Mutations in a minibinder against a desulfoferrodoxin-domain protein

The target was a desulfoferrodoxin ferrous iron-binding domain-containing protein from the Terrabacteria group: MYFYKVDSNILFSKNKLNGMMEIVPNTVEASKEKHIPVVNINENTVEVTIGSVIHPMEGKHYIEFIVLETNKGVYQQFLMPNDEPKAHFEIQNENVIGVYEYCNIHGLWAKKF

The starting design was a 63-residue minibinder: MMVGFRVHYKSGKKVLVLYSREEPVERAKEILEKYPGVDRVTPVEPEPGGEDPGKYRYPVENQ

Computed backbone of the complex, before any changes:
């Protein structure tokens, strides 16, 4: 999965795009224990928590989204301040490739498989 | 909700591009249409990603 910042927006695609500013996960200096997704995969479910130490979900500092990439699709959970920094995804015969999250202060973070 | 797009390149290549934010379809489409080698951009409707609000699924197309 490739991620790009265009103005105030984050785009992402399984295909590399040209002419955009790519953002690479896990490159911002910040607490890894609060940002790297904790991912539990059981049969047909994927449970995500951000991170091993729960990340803040405040008006000026929060996780904006959680993305699940599989071999069959892309799932997205939008999050708002005061939500829990968690997502539940139901999958069918899919291989998990990675889980990504975006912190509005500390950028993009990922757990890859 | 309406942040998935199929980008059609002049080369004939087609790619799925997703936005992380909910924007008006026309604005997001205009941004993508301006990038090098892009011919046209068409919206892709997401599927519900489950029962929870704000959860979406975008299937990967064959080729």
């Amino acid at each position: 999965m490739y991620f790009y910042k265009v103005d105030s927006n984050i785009l992402f695609s399984k295909n590399k795009l040209n002419g955009m500013m790519e953002i690479v996960p896990n490159t911002v200096e910040a607490s890894k224990e609060k940002h790297i997704p904790v991912v539990n995969i059981n049969e047909n479910t994927v449970e995500v928590t951000i991170g091993s130490v729960i990340h803040p979900m405040e008006g000026k500092h929060y996780i904006e989204f959680i993305v699940l990439e599989t071999n069959k699709g892309v799932y997205q959970q939008f999050l708002m301040p005061n939500d829990e920094p968690k997502a539940h995804f139901e999958i069918q015969n899919e291989n998990v490739i990675g889980v990504y999250e975006y912190c509005n202060i500390h950028g993009l973070w990922a757990k890859k498989f | 909700m309406m942040v998935g797009f199929r980008v059609h390149y002049k080369s004939g290549k087609k790619v799925l591009v997703l936005y992380s934010r909910e924007e008006p379809v026309e604005r997001a489409k205009e941004i993508l249409e301006k990038y090098p080698g892009v011919d046209r951009v068409t919206p892709v409707e997401p599927e519900p990603g489950g029962e929870d609000p704000g959860k979406y699924r975008y299937p990967v197309e064959n080729q």

The site had two main parts. Binder residues 15–21 ran along target residues 8–15, pairing backbones with target I10 and F12, while binder L18 rested against target F12 and V74. Binder residues 54–60 paired with target F78, Q76, V74 and K72, and binder R57 formed a salt bridge with target E94.

All structures and effects were computed, and none was measured by experiment. Each mutant was compared with the reference, meaning the best design up to that point.

Mutant 1. The way I see it, Y56S was a predicted loss for binding. Binder Y56 had paired its backbone with target Q76 and laid its ring against target F78. With serine, the binder could not be placed reliably, so there were no new contacts to interpret. A small polar side chain may have covered that target ring poorly. The starting design remained the reference.

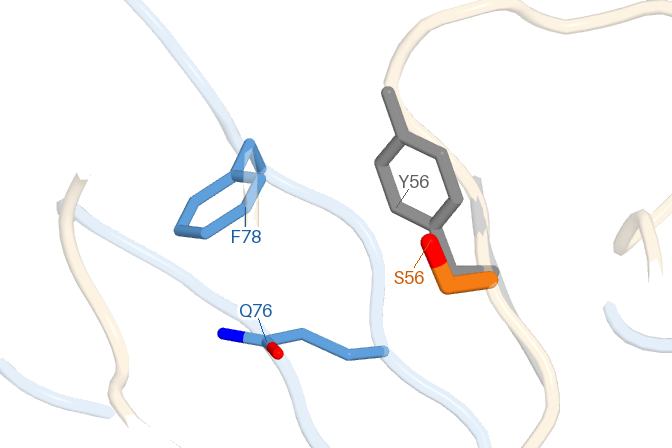
Y56S beside target Q76 and F78, with the old side chain in gray, the new one in orange and target residues in blue. Here and below, any dashes link polar atoms that lie close in one sampled model; the discussion ignores those that don't recur across predictions.

Mutant 2. Y19F on the target: a large predicted improvement. Binder Y19 had touched target L11, whereas F19 touched both N9 and L11 and made a backbone hydrogen bond to target Q76. Binder V3 replaced E22 against target F78, and binder R21 lost its salt bridge to target E64. Since only a hydroxyl was removed, this spot probably suited a wholly nonpolar ring. The mutant became the reference.

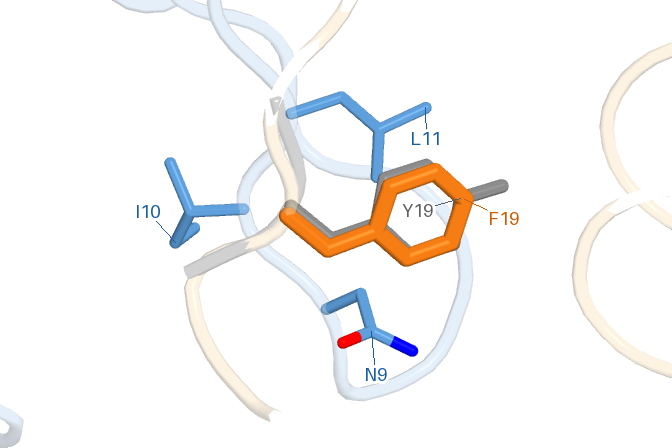
Y19F with target N9, I10 and L11.

Mutant 3. What G54R and K55T did, basically, was boost predicted binding. Binder R54 kept this loop's backbone pairing with target F78 and added a salt bridge to target D83, which glycine could not offer. Binder T55 stayed against target F89 and hydrogen-bonded to Q77, giving up the lysine's bond to the backbone of target H88. Either mutation could have supplied the gain, and both were carried forward.

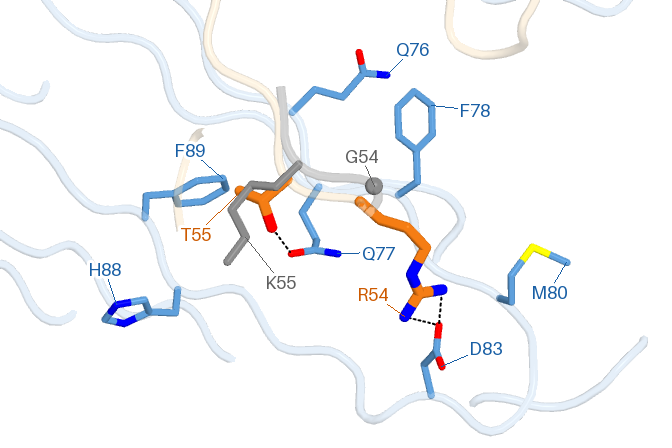
G54R and K55T with target Q77, F78, D83, H88 and F89.

Mutant 4. Next came L18A, G50S, R54K and Y56R, and the result was a looser predicted binder than the reference. Binder A18 still touched target F12 but no longer reached V74. Binder K54 retained the bridge to target D83, R56 stayed against target F78, and S50 met target E90. Lost nonpolar packing at binder position 18 was a plausible cause, though it was not isolated. None was kept.

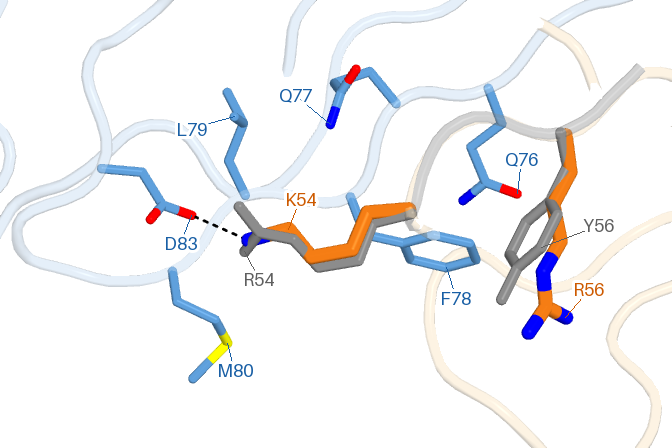
R54K and Y56R with target Q76, F78 and D83.

Mutant 5. As for V3N, the binder was predicted to bind about as well as before. Binder V3, in a loop, had leaned on target F78, while the asparagine only grazed target Q76 and F78. Elsewhere, binder I31 gained contact with target V6, and binder V17 lost target L17. The valine's contact seemed dispensable, and the reference stood.

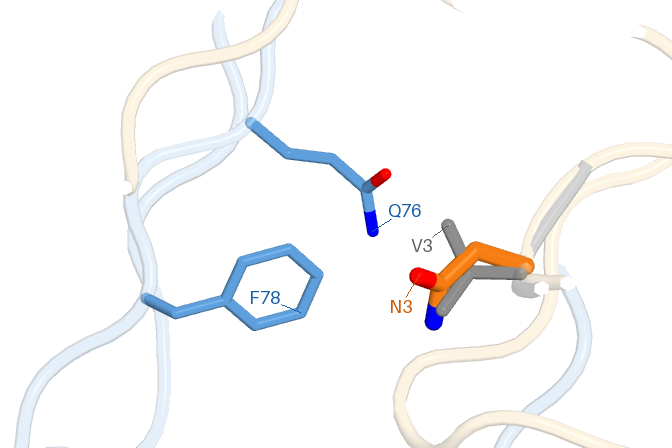
V3N with target Q76 and F78.

Mutant 6. I read P36T, D52E, N62S and Q63D together as a predicted loss for binding. Binder D52 had hydrogen-bonded to target Q77, but the longer glutamate merely brushed it. Binder D63 lost the glutamine's contact with target K14. Binder positions 36 and 62 had little or no target contact in either form, so the two lost interactions were the likelier causes. The set was dropped.

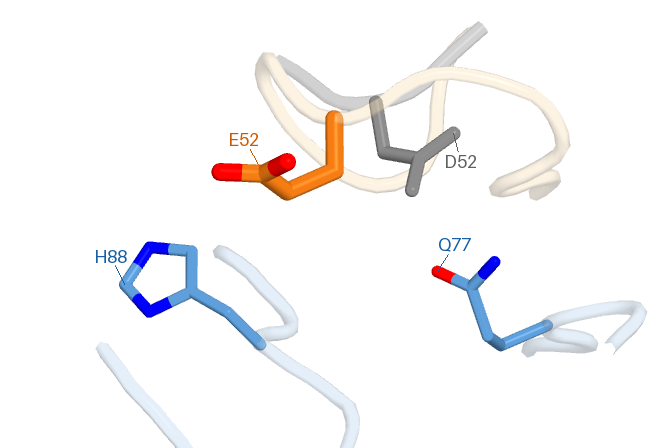
D52E with target Q77 and H88.

Mutant 7. V15I, R54Q, Y56P and V60F on the target: a predicted impairment. Binder Q54 lost both the bridge to target D83 and the backbone pairing with F78, and binder P56 did not pair with target Q76. Binder I15 still touched target N15, while F60 spread onto target N71, K72 and V74. That extra packing apparently could not offset the loosening around binder positions 54–56, and the reference was unchanged.

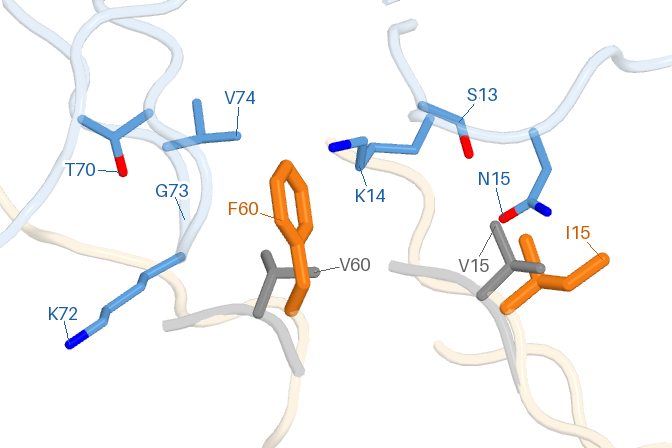
V60F and V15I with target K14, N15, K72, G73 and V74.

Mutant 8. What Y35F and R54A did was reduce predicted binding. Binder A54 held its backbone pairing with target F78 but had no charge to offer D83. In the loop at binder position 35, the ring shifted from target G19 and M20 to L17 and M20. The missing salt bridge was a reasonable explanation, although the shifted ring may have contributed. Neither mutation was retained.

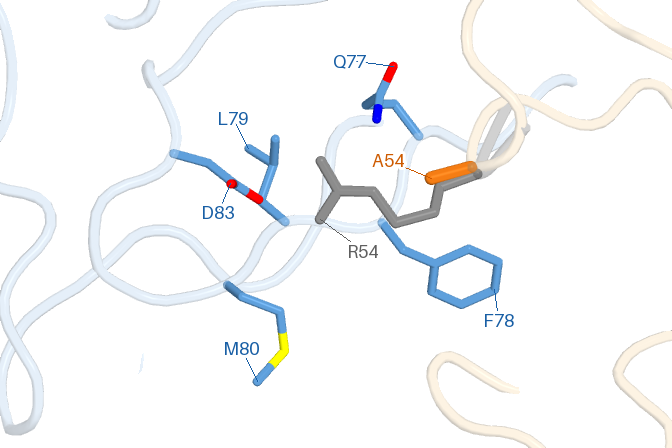
R54A with target F78, M80 and D83.

Mutant 9. The pair under evaluation was Y35A and Q63R, and the mutant was predicted to bind far more loosely than the reference. Binder A35 lost the tyrosine's contacts with target G19 and M20, and binder R63 lost the glutamine's contact with target K14. Alanine was probably too short to cover the methionine, but the two effects could not be separated. Both were discarded.

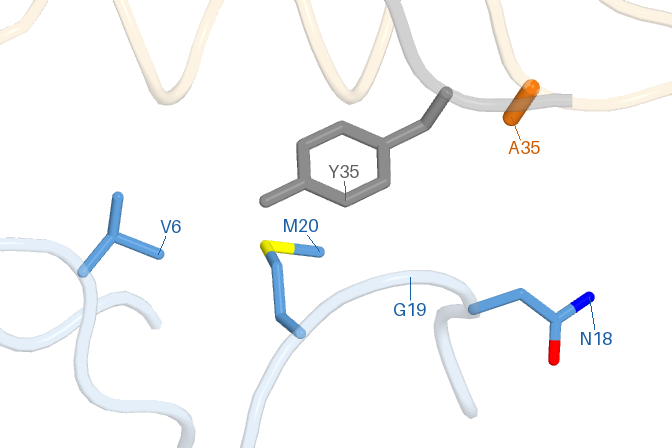
Y35A with target V6, N18, G19 and M20.

Mutant 10. As for V3N, V7L, Y35L and Y56P, the binder ended up with better predicted binding. Binder N3 hydrogen-bonded to target Q76 while touching F78, L7 just grazed target L17, and L35 kept a nonpolar contact with target M20. Binder P56 lay against target Q76 and F78 and, unlike in mutant 7, preserved the backbone pairing, which proline can do through its carbonyl. V3N had been neutral alone and Y56P part of a losing set, so context probably mattered. All four entered the reference, with no single one earning the credit.

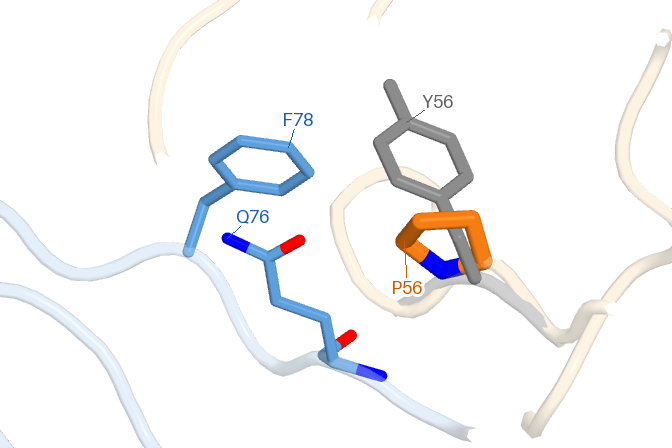
Y56P with target Q76 and F78.

Mutant 11. The way I see it, L18F was a large loss for predicted binding. Like the leucine, binder F18 paired with target F12 and touched F12 and V74, so its own contacts did not explain the drop. However, binder N3 and S20 lost hydrogen bonds to target Q76, as did E23 to target N9. The bulkier ring may have disturbed the surrounding fit. Leucine stayed.

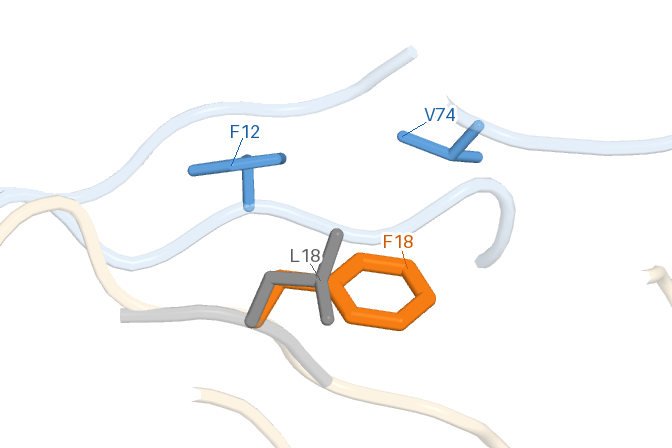
L18F with target F12 and V74.

Mutant 12. R57E and V60P on the target: a severe predicted impairment. Binder R57 had engaged target Y75 and E94, and V60 had paired with target K72. Neither replacement held a stable contact, and the binder shifted on the target. Glutamate would be expected to repel target E94, and proline lacks the backbone NH often needed for pairing, so either could have done the damage. Neither was adopted.

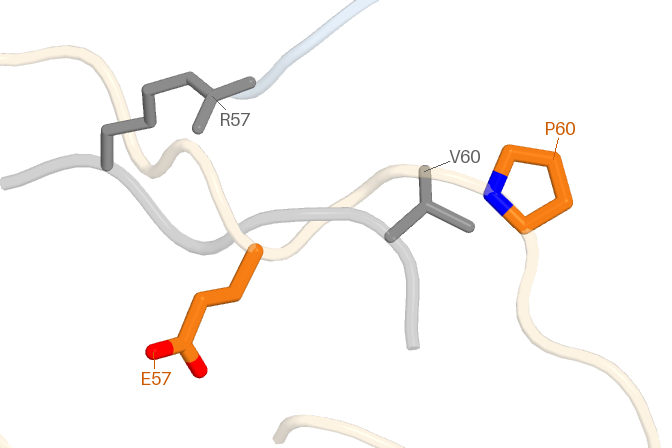
R57E and V60P, with the old binder overlaid on the new pose and no target residue near enough to be drawn.

Mutant 13. What L18Y did, basically, was cut predicted binding sharply. Binder Y18 held on to target F12 but lost V74, and binder N3 came away from target Q76 and F78. With phenylalanine also faring badly, the ring's size or shape seemed a likelier problem than the hydroxyl alone. The reference kept its leucine.

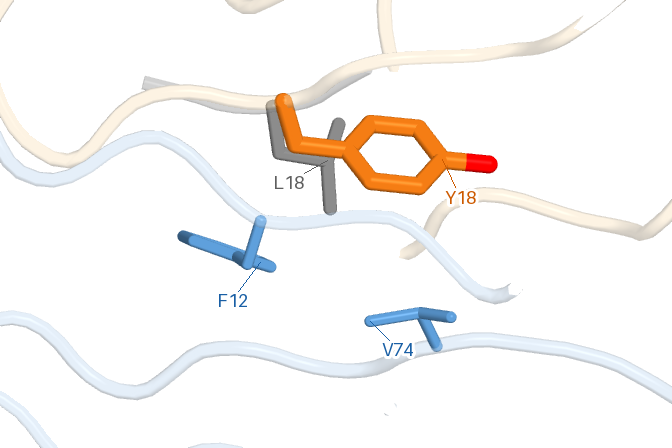
L18Y with target F12 and V74.

Mutant 14. Here the mutations were V15Y, S20Y, R54K and R57V, and the result was a far looser predicted binder than the reference. Binder Y20 reached target E64 and F78 but gave up the serine's bonds to N9 and Q76, while binder Y15 still touched target N15. The binder settled in a different position, with K54 lacking the bridge to target D83 and V57 lacking the one to E94. Those polar losses probably outweighed the new contacts, and the set was rejected.

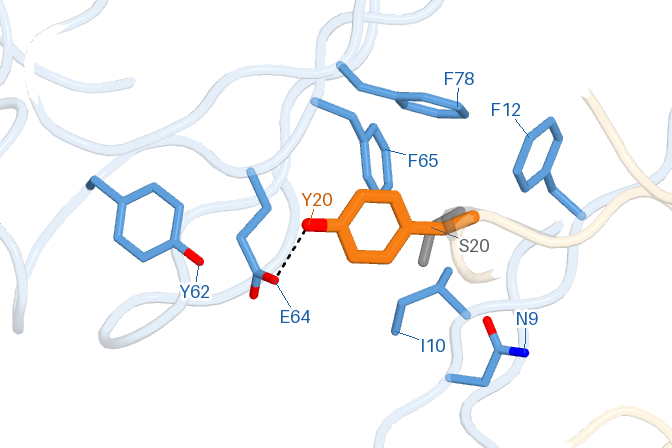
S20Y with target N9, I10, E64, F65 and F78.

Mutant 15. As for S20A, R27W, G49R and D52E, the binder was predicted to bind worse. Binder A20 stayed against target I10 and F65 but lacked the hydroxyl that had bonded to N9 and I10. In the binder's helix, W27 touched target D7 without the arginine's salt bridge. Binder R49 bonded to the backbone of target E90 in place of the glycine's backbone pairing, and E52 again lost target Q77. Several polar losses may have added up, and nothing was carried forward.

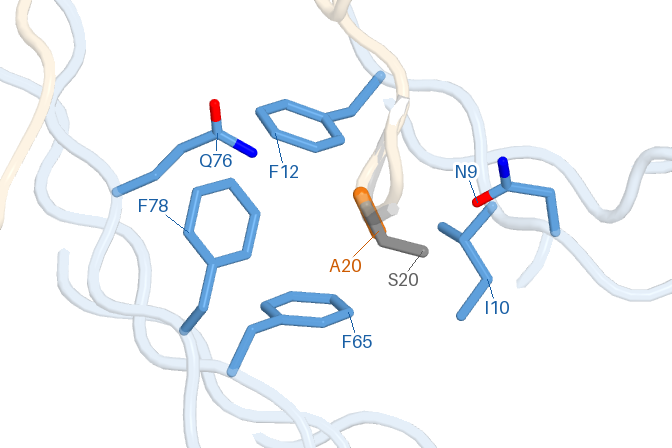
S20A with target N9, I10, F65 and Q76.

Mutant 16. I read V15N, F19D, G50Y and T55N as a large predicted loss for binding. New hydrogen bonds joined binder N15 to target S13 and N15, binder D19 to target N9, and binder N55 to target H88, while binder Y50 met target Y75. However, binder S20 lost its bonds to target N9, and the aspartate put a charge against nonpolar target L11. That mismatch was a plausible cause, though never tested alone. The reference stood.

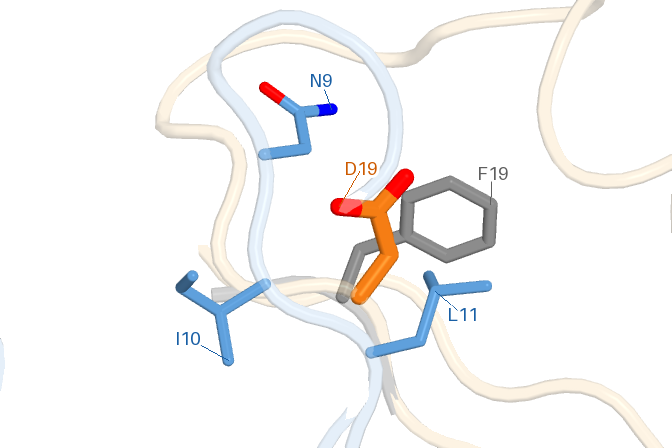
F19D with target N9, I10 and L11.

The best design overall was mutant 10, which carried V3N, V7L, Y19F, Y35L, G54R, K55T and Y56P. It was predicted to bind far better than the start, and its interface was modelled with confidence.

Its sequence was: MMNGFRLHYKSGKKVLVLFSREEPVERAKEILEKLPGVDRVTPVEPEPGGEDPRTPRYPVENQ

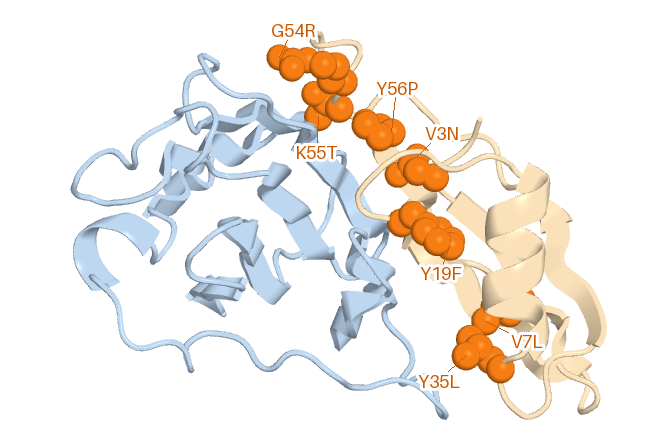
The final complex, with the target in pale blue, the binder in pale orange and side chains that differ from the start as orange spheres.

Against this target, the predictions favored a binder that paired its backbone with two stretches, one around target I10 and F12 and the other from target K72 to F78. The clearest side-chain preferences lay along the first. Binder position 18 did best with leucine against target F12 and V74, and position 19 with phenylalanine against target L11.

Evidence elsewhere came mostly from combined mutations and was less certain. It favored a small hydrogen-bonding serine at binder position 20 and a nonpolar side chain at 35 long enough to reach target M20. It also favored arginines at binder positions 54 and 57 facing target D83 and E94, binder D52 and T55 bonding to target Q77, and valine at 60 beside target K72. Proline suited binder position 56 when the neighboring backbone pairing held.

The predictions argued most directly against aromatic rings at binder position 18 and serine at 56. More tentatively, they disfavored a charge at 19, bulk at 20, alanine at 35, an acid at 57, proline at 60, and extra contacts gained at the expense of the salt bridges or backbone pairing.